# A minibinder for the loop and flanking helices of a DUF4186 protein

A tyrosine stands in a long, polar loop of the target, a DUF4186 domain-containing protein from Actinomycetes. Arginines surround it, and nearby helices add a few hydrophobic side chains. A 70-residue helical minibinder is modified against this site, each round starting from the running best. Structures and effects on binding are all computed, reflecting a model's assessment of the interface rather than any measurement.

Target sequence: MPDPAEIDDRIDRATARPFGRRFHLRGRERATAELRGQQTMRAHAAEIIAERLAPAEPRNDGRQTPYRNHPVFVAQHATATCCRNCLETWHGIAKGHRLDRGERAYVVEVIGRWIDRGLETSTAGRTRGAPPRAGREGGPEGGG

Starting binder: MTNEEIAEVFFELELESDDLAEMQRRAEEFLRGRDSGLLAGMDPDQRRNFYEHLRDRVENFGVAERWAQR

Structure prediction before any mutation:
Amino acid sequence: MPDPAEIDDRIDRATARPFGRRFHLRGRERATAELRGQQTMRAHAAEIIAERLAPAEPRNDGRQTPYRNHPVFVAQHATATCCRNCLETWHGIAKGHRLDRGERAYVVEVIGRWIDRGLETSTAGRTRGAPPRAGREGGPEGGG
Amino acid sequence: MTNEEIAEVFFELELESDDLAEMQRRAEEFLRGRDSGLLAGMDPDQRRNFYEHLRDRVENFGVAERWAQR
């Protein structure tokens, strides 16, 4: 397992991709993460990754991960953990083998950290006394 | 047509849908407009690939809906 700073760097690089910028923890997906809790999200991620990404040749790899409706699936697209090509390019995990226990744990940690950061950033920005920008509605916009 | 271009079409369809029934309806409406420039410009292999991707996206939308309820 890479250290937390390395994981955060990889998340930052993945979310800066043009397609990755389009995925944010908002709306229904944010509400699900808030209601169910971070531990449930990581438990779901572990099951989803083991079933859908871990196989050496996942079914319909590159087109099987949903774009919305569950925070884990949104996180997968944001962090480039949505397919084996993305794992190889952005996380250095080679294709062609079943993901082992350590590799699965790494992917789940990436997903969980992205979700955690989304929940904390919005709460931190809203609950602290930072002044609003003059004449504008506050908050960062999602990328597209 | 590239997989990236196909993914963008399906991303928009999924983004606009609130549940599986709506996703299925939007996918069917898109297919009924198949005489549009996008589908009309595809050869048979490209059309087959497009239909397979659409079927997979609709199926996977339902998977995500189920996980959200667990």

At the outset, binder F11 and E14, in helix 1, rest against that tyrosine, target Y67. The binder's helix 3 follows the target loop from R59 to H70 and brings W67 against target H44, E47, I48, H70 and F73. Substitutions always refer to the binder.

## Round 1: E16A

E16A leaves predicted binding essentially unchanged. Neither the glutamate nor the alanine at this helix 1 position keeps a steady contact with the target, so trimming the side chain appears to cost nothing. The starting design remains the running best.

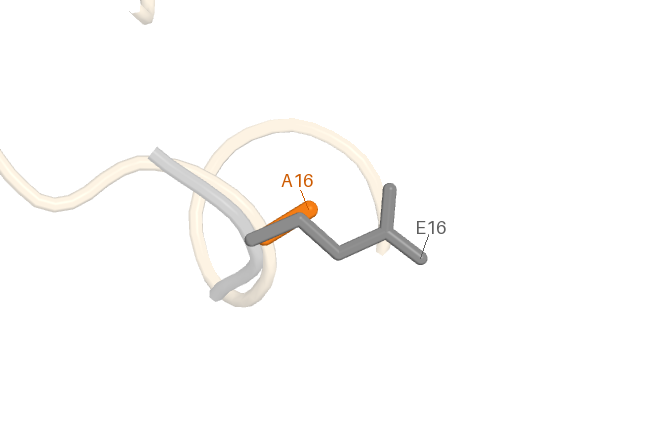
E16A, with no target residue near enough to draw; close-ups show the old side chain in gray, the new in orange and any target residues in blue. Each close-up shows one of several predicted models, with close polar atoms joined by dashes; some don't hold up in repeat predictions, and the text doesn't count them.

## Round 2: F11Y

F11Y is predicted to stabilize the complex. The phenylalanine in helix 1 already lies against target R22, F23 and Y67; the tyrosine keeps these partners and also reaches F19. Its hydroxyl lengthens the side chain while preserving the ring, which probably suits a patch that mixes aromatic and charged groups.

Elsewhere, binder D56 loses its salt bridge to target R63, and binder N60 its hydrogen bond to the R63 backbone. The substitution is carried forward.

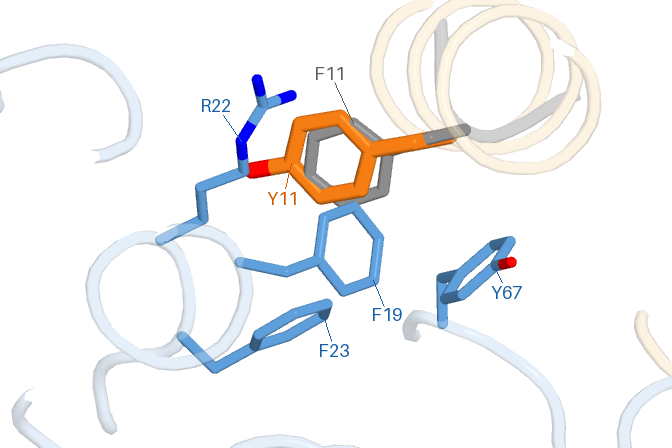
F11Y beside target F19, R22, F23 and Y67.

## Round 3: E12D and D56K

With E12D and D56K together, the modelled interaction gets much weaker. Position 12, in helix 1, has no lasting target contact in either form. In helix 3, the aspartate at 56 hydrogen-bonds to target N60, whereas the lysine only leans on it and brings a positive charge close to target R59. Binder A64 also slips off target N69.

Charge repulsion is the likeliest explanation, although the substitutions are not tested separately. Both are discarded.

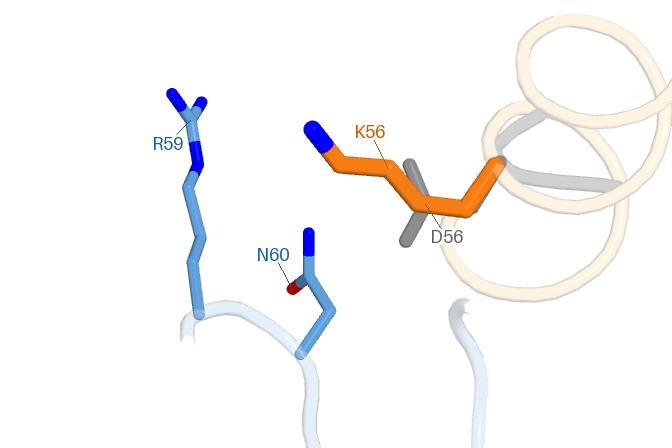
D56K with target R59 and N60.

## Round 4: E8N, L15N and F61Y

The combination of E8N, L15N and F61Y is predicted to improve binding. In helix 1, N8 trades the glutamate's salt bridge with target R22 for a hydrogen bond. Leucine 15 can bond to target R68 only through its backbone, while asparagine engages R68 with a polar side chain. In helix 3, Y61 retains the packing and backbone hydrogen bond to target N69 but no longer packs against R68.

Binder E14 gains a hydrogen bond to the R68 backbone, and binder S17 loses its bond to that residue. More polar surroundings may suit this arginine, but no single substitution can take the credit. All three enter the running best.

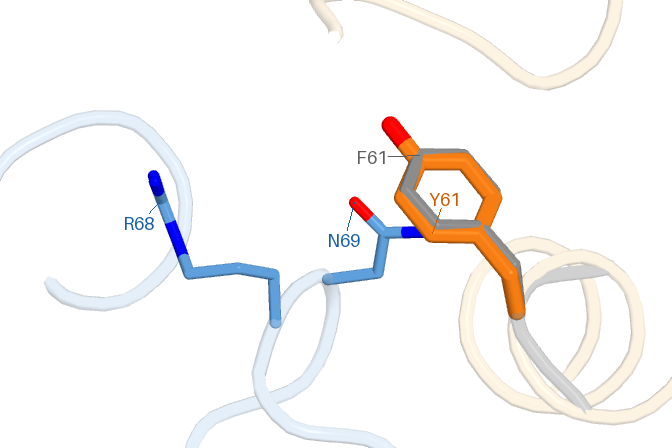
F61Y next to target R68 and N69.

## Round 5: A7R and D56I

A7R paired with D56I is superior by the score. The alanine in helix 1 only grazes target Y67, whereas the long arginine lies against target F19. In helix 3, isoleucine gives up the aspartate's hydrogen bond to target N60 and packs against both N60 and R63. Hydrogen bonds from binder E14 and N60 to the target backbone, at R68 and Q64 respectively, are lost.

Added surface contact plausibly outweighs these losses, since even an arginine offers a hydrocarbon stem to pack on. Isoleucine also avoids the like charge that lysine placed near target R59. The individual shares are unknown, and both substitutions are kept.

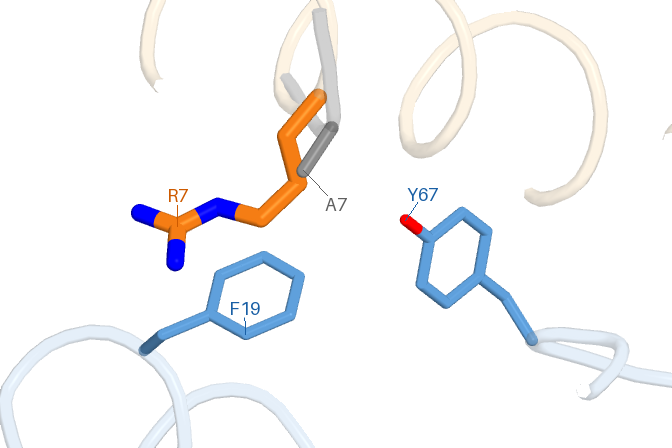
A7R with target F19 and Y67.

## Round 6: H53Q and A64S

H53Q and A64S, both in helix 3, make no appreciable difference to predicted binding. Glutamine rests on target R63 as histidine does. Serine preserves the alanine's packing on target P66 and F73, drops that on N69, and hydrogen-bonds to the backbone of R68 and H70.

Binder A68 gains contact with target H70, but binder R57 lets go of target R63 and binder E65 of target N69. Gains and losses may simply cancel. The running best stands.

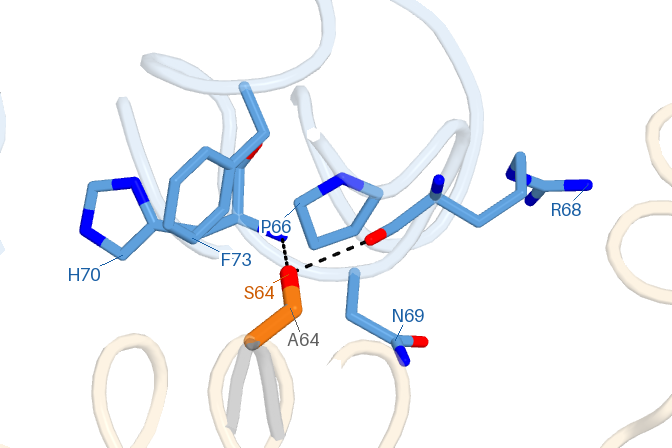
A64S among target P66, R68, N69, H70 and F73.

## Round 7: R26Y and E65L

R26Y with E65L is predicted to destabilize the complex. Position 26, in helix 2, makes no consistent target contact, and leucine at 65 in helix 3 touches target N69 just as glutamate does. These local contacts do not explain the result.

Farther off, hydrogen bonds disappear between binder N15 and target R68, binder S17 and target R28, and binder Q69 and target R36, though binder D18 picks up R28. The cost may therefore be indirect. Neither substitution is retained.

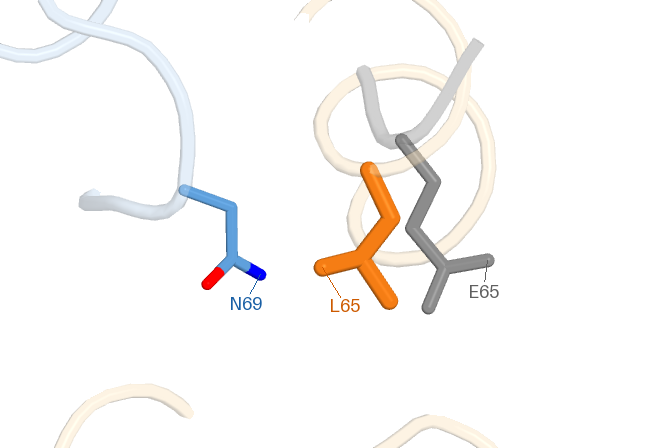
E65L beside target N69.

## Round 8: E14K

E14K is predicted to impair binding severely. The glutamate in helix 1 packs against target Y67 and hydrogen-bonds to its backbone; the lysine finds no stable partner. The binder shifts, pulling R7 and Y11 off target F19 and N8 off target R22. New polar contacts from helix 3 to target R59, N60 and R63 evidently fail to compensate.

A carboxylate can accept a hydrogen bond from a backbone amide, which lysine's charged amine cannot, and a positive charge is probably unwelcome among so many arginines. This lone substitution suggests that E14 holds helix 1 in place. The glutamate stays.

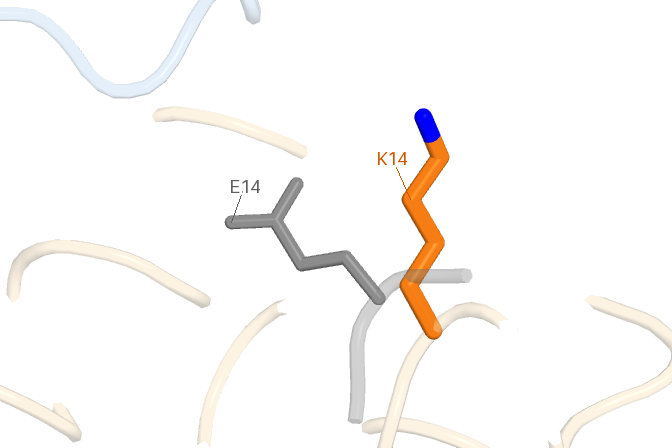
E14K, with no target residue close enough to be shown.

## Round 9: V9I and H53Q

V9I combined with H53Q is about level by the score. Neither valine nor isoleucine at 9, in helix 1, steadily touches the target. Glutamine 53 again takes over the histidine's packing on target R63, and binder R57 again loses its hydrogen bond to the R63 backbone. That bond seems dispensable, and the running best is unchanged.

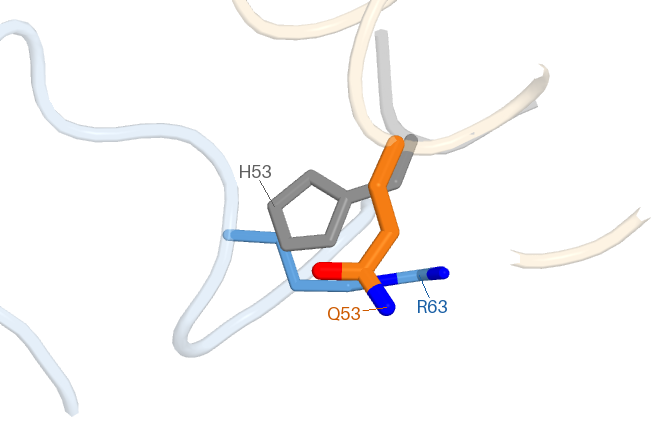
H53Q against target R63.

## Round 10: A64V and R70M

When A64V and R70M are introduced, the modelled interaction weakens sharply. Alanine 64 fits against target P66, N69 and F73; valine touches N69 and H70 instead, as though its branched side chain were too bulky for the niche. At the binder's C-terminus, methionine packs on target H44 and E47 and bonds to R36 through its backbone, but cannot reproduce the arginine's salt bridge with E47.

Contacts rearrange widely. Binder R66 pairs with target E51, for example, while binder N60 leaves target P66 and binder N15 loses a hydrogen bond to target R68. Either substitution could be responsible, and both are dropped.

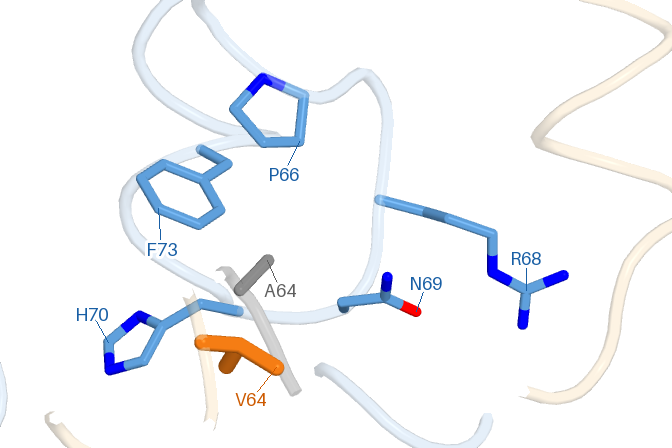
A64V with target P66, R68, N69, H70 and F73.

## Round 11: E14N and R70M

E14N alongside R70M is inferior by the score. Asparagine still packs against target Y67, but this shorter, neutral side chain misses the backbone hydrogen bond. Methionine again forfeits the salt bridge with target E47, leaving a backbone bond to target R36.

The result agrees with round 8 in favoring glutamate at 14, though the change at 70 may contribute. The pair is not adopted.

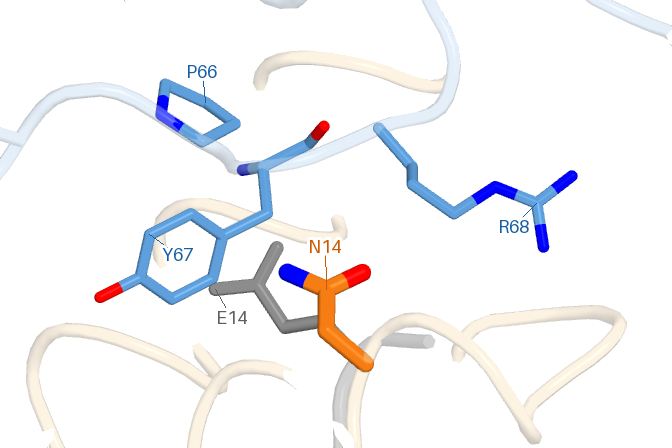
E14N near target P66, Y67 and R68.

## Round 12: F10T and Y61E

F10T and Y61E together are predicted to destabilize the complex greatly. Position 10, in helix 1, only brushes target Y67 with either residue. In the running best, Y61 hydrogen-bonds to target R28 and both packs on and bonds to target N69; glutamate retains only a hydrogen bond to N69. Binder N15 releases target R68, and binder S17 switches from target R28 to R68.

Nearby arginines do not guarantee that an acid will fit, and the ring's size and reach may matter more here. Removing F10 could also disturb the binder's own packing. Both aromatic residues stay.

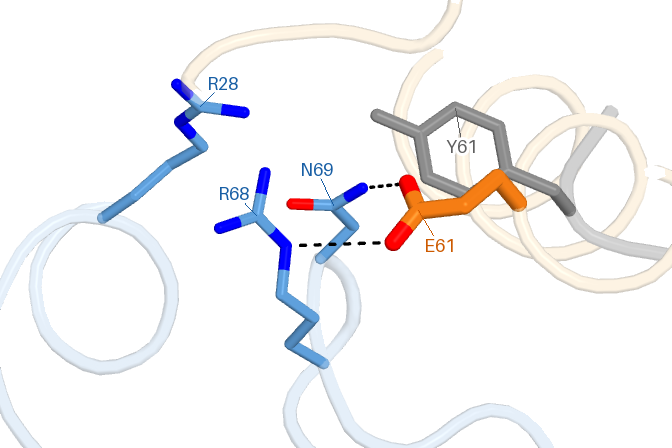
Y61E with target R28, R68 and N69.

## Round 13: R7K, R57M and R70K

Making R7K, R57M and R70K at once gives a far weaker modelled interaction. Lysine 7 preserves the contact with target F19. Arginine 57, in helix 3, hydrogen-bonds to target Y67 and to the backbone of R63 and T65, while packing on R63 and Y67; methionine keeps only the Y67 packing. Lysine 70, despite its charge, loses the salt bridge with target E47 and makes a backbone bond to target R36.

A new salt bridge from binder E52 to target R63 does not rescue the design. Losing R57's hydrogen bonds is a plausible main cause, but is not isolated. All three arginines remain.

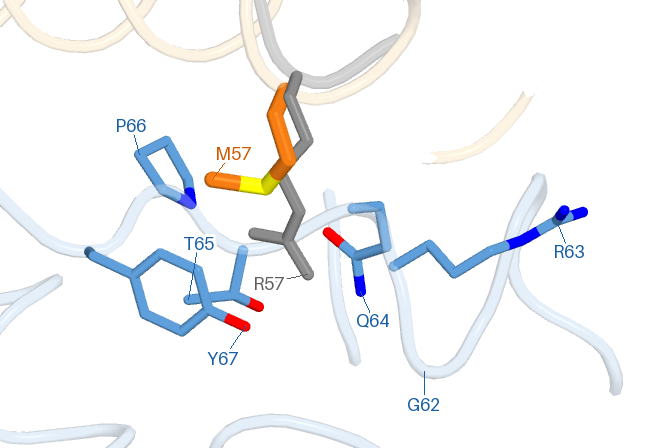
R57M along target G62, R63, Q64, T65, P66 and Y67.

## Round 14: N60Q and Q69E

N60Q and Q69E, both in helix 3, leave the modelled interaction about as strong as before. Glutamine 60 repeats the asparagine's hydrogen bond to target R52 and its packing on target Q64 and P66. Position 69 bonds to target R36 through its backbone, which glutamate supplies equally well. Binder I56 additionally touches target Q64, but the pair is not carried forward.

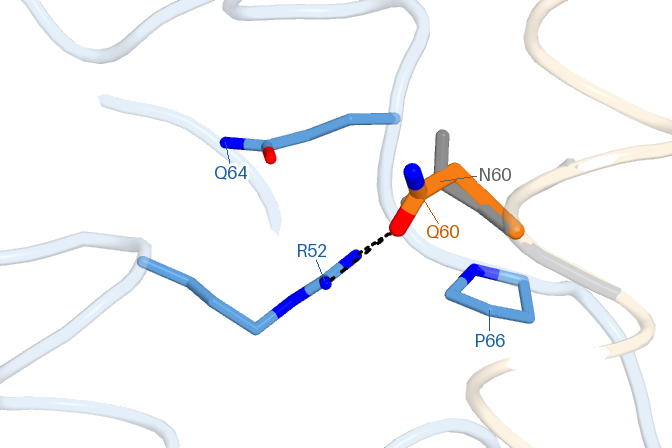
N60Q with target R52, Q64 and P66.

## Round 15: N60Q and V63T

Predicted binding holds steady with N60Q and V63T. Glutamine once more keeps the asparagine's partners, suggesting that either amide serves. Farther along helix 3, valine and the similarly shaped threonine both merely skim target R52, so the hydroxyl adds no evident contact. The running best is retained.

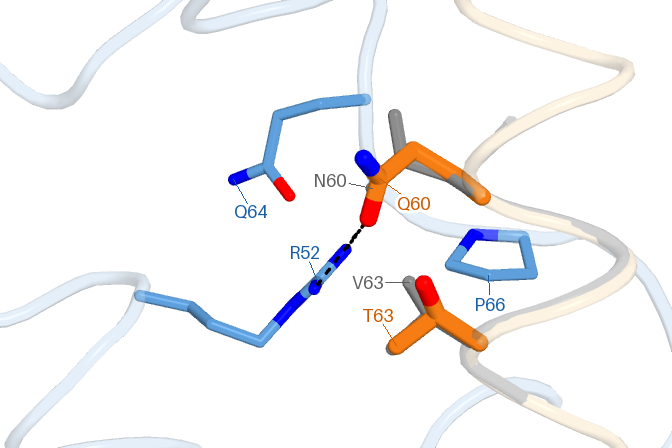
N60Q and V63T in the region of target R52, Q64 and P66.

## Round 16: V9I

V9I alone is neutral by the score. As in round 9, neither side chain has a steady target partner, and the extra carbon seems to be simply tolerated. Valine stays.

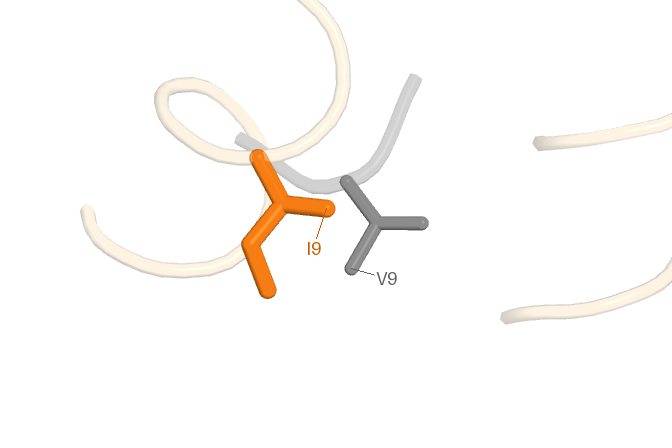
V9I, with no target residue within drawing range.

## What this target wants from a binder

The best design overall comes from round 5 and carries A7R, E8N, F11Y, L15N, D56I and F61Y. It is predicted to bind far better than the starting design, with a confidently modelled interface.

Final binder: MTNEEIRNVFYELENESDDLAEMQRRAEEFLRGRDSGLLAGMDPDQRRNFYEHLRIRVENYGVAERWAQR

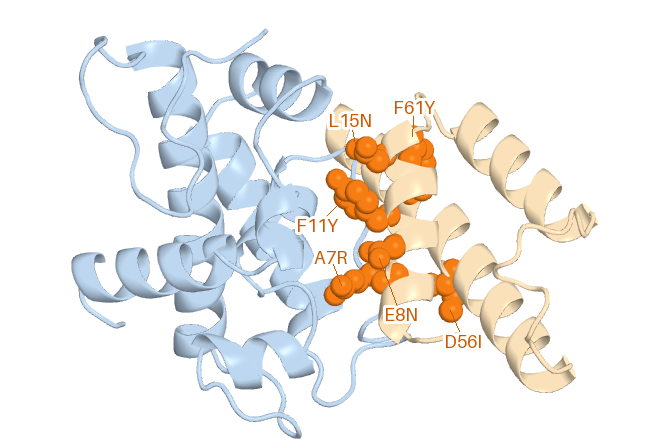
The whole final complex, with the target in pale blue, the binder in pale orange and side chains that differ from the start as orange spheres.

In binder helix 1, the predictions favor tyrosine at 11, spanning target F19, R22, F23 and Y67, and glutamate at 14, engaging the Y67 backbone. These preferences rest on single substitutions. Combined changes support a long side chain at 7 against target F19, and asparagines at 8 and 15 facing target R22 and R68.

From helix 3 onward, the predictions favor isoleucine at 56, arginine at 57 to bond with the target loop, an amide at 60 toward target R52, tyrosine at 61, a small residue at 64, and arginine at 70 opposite target E47. Binder W67 makes broad contact around target I48 and F73, but is never varied. Binder positions 9, 16, 53, 63 and 69 tolerate the replacements tried.

Above all, the predictions argue against lysine at binder position 14. With less certainty, because other substitutions accompany them, they also disfavor a positive charge at 56, branching at 64, an acid in place of the ring at 61, and loss of the arginines at 57 and 70.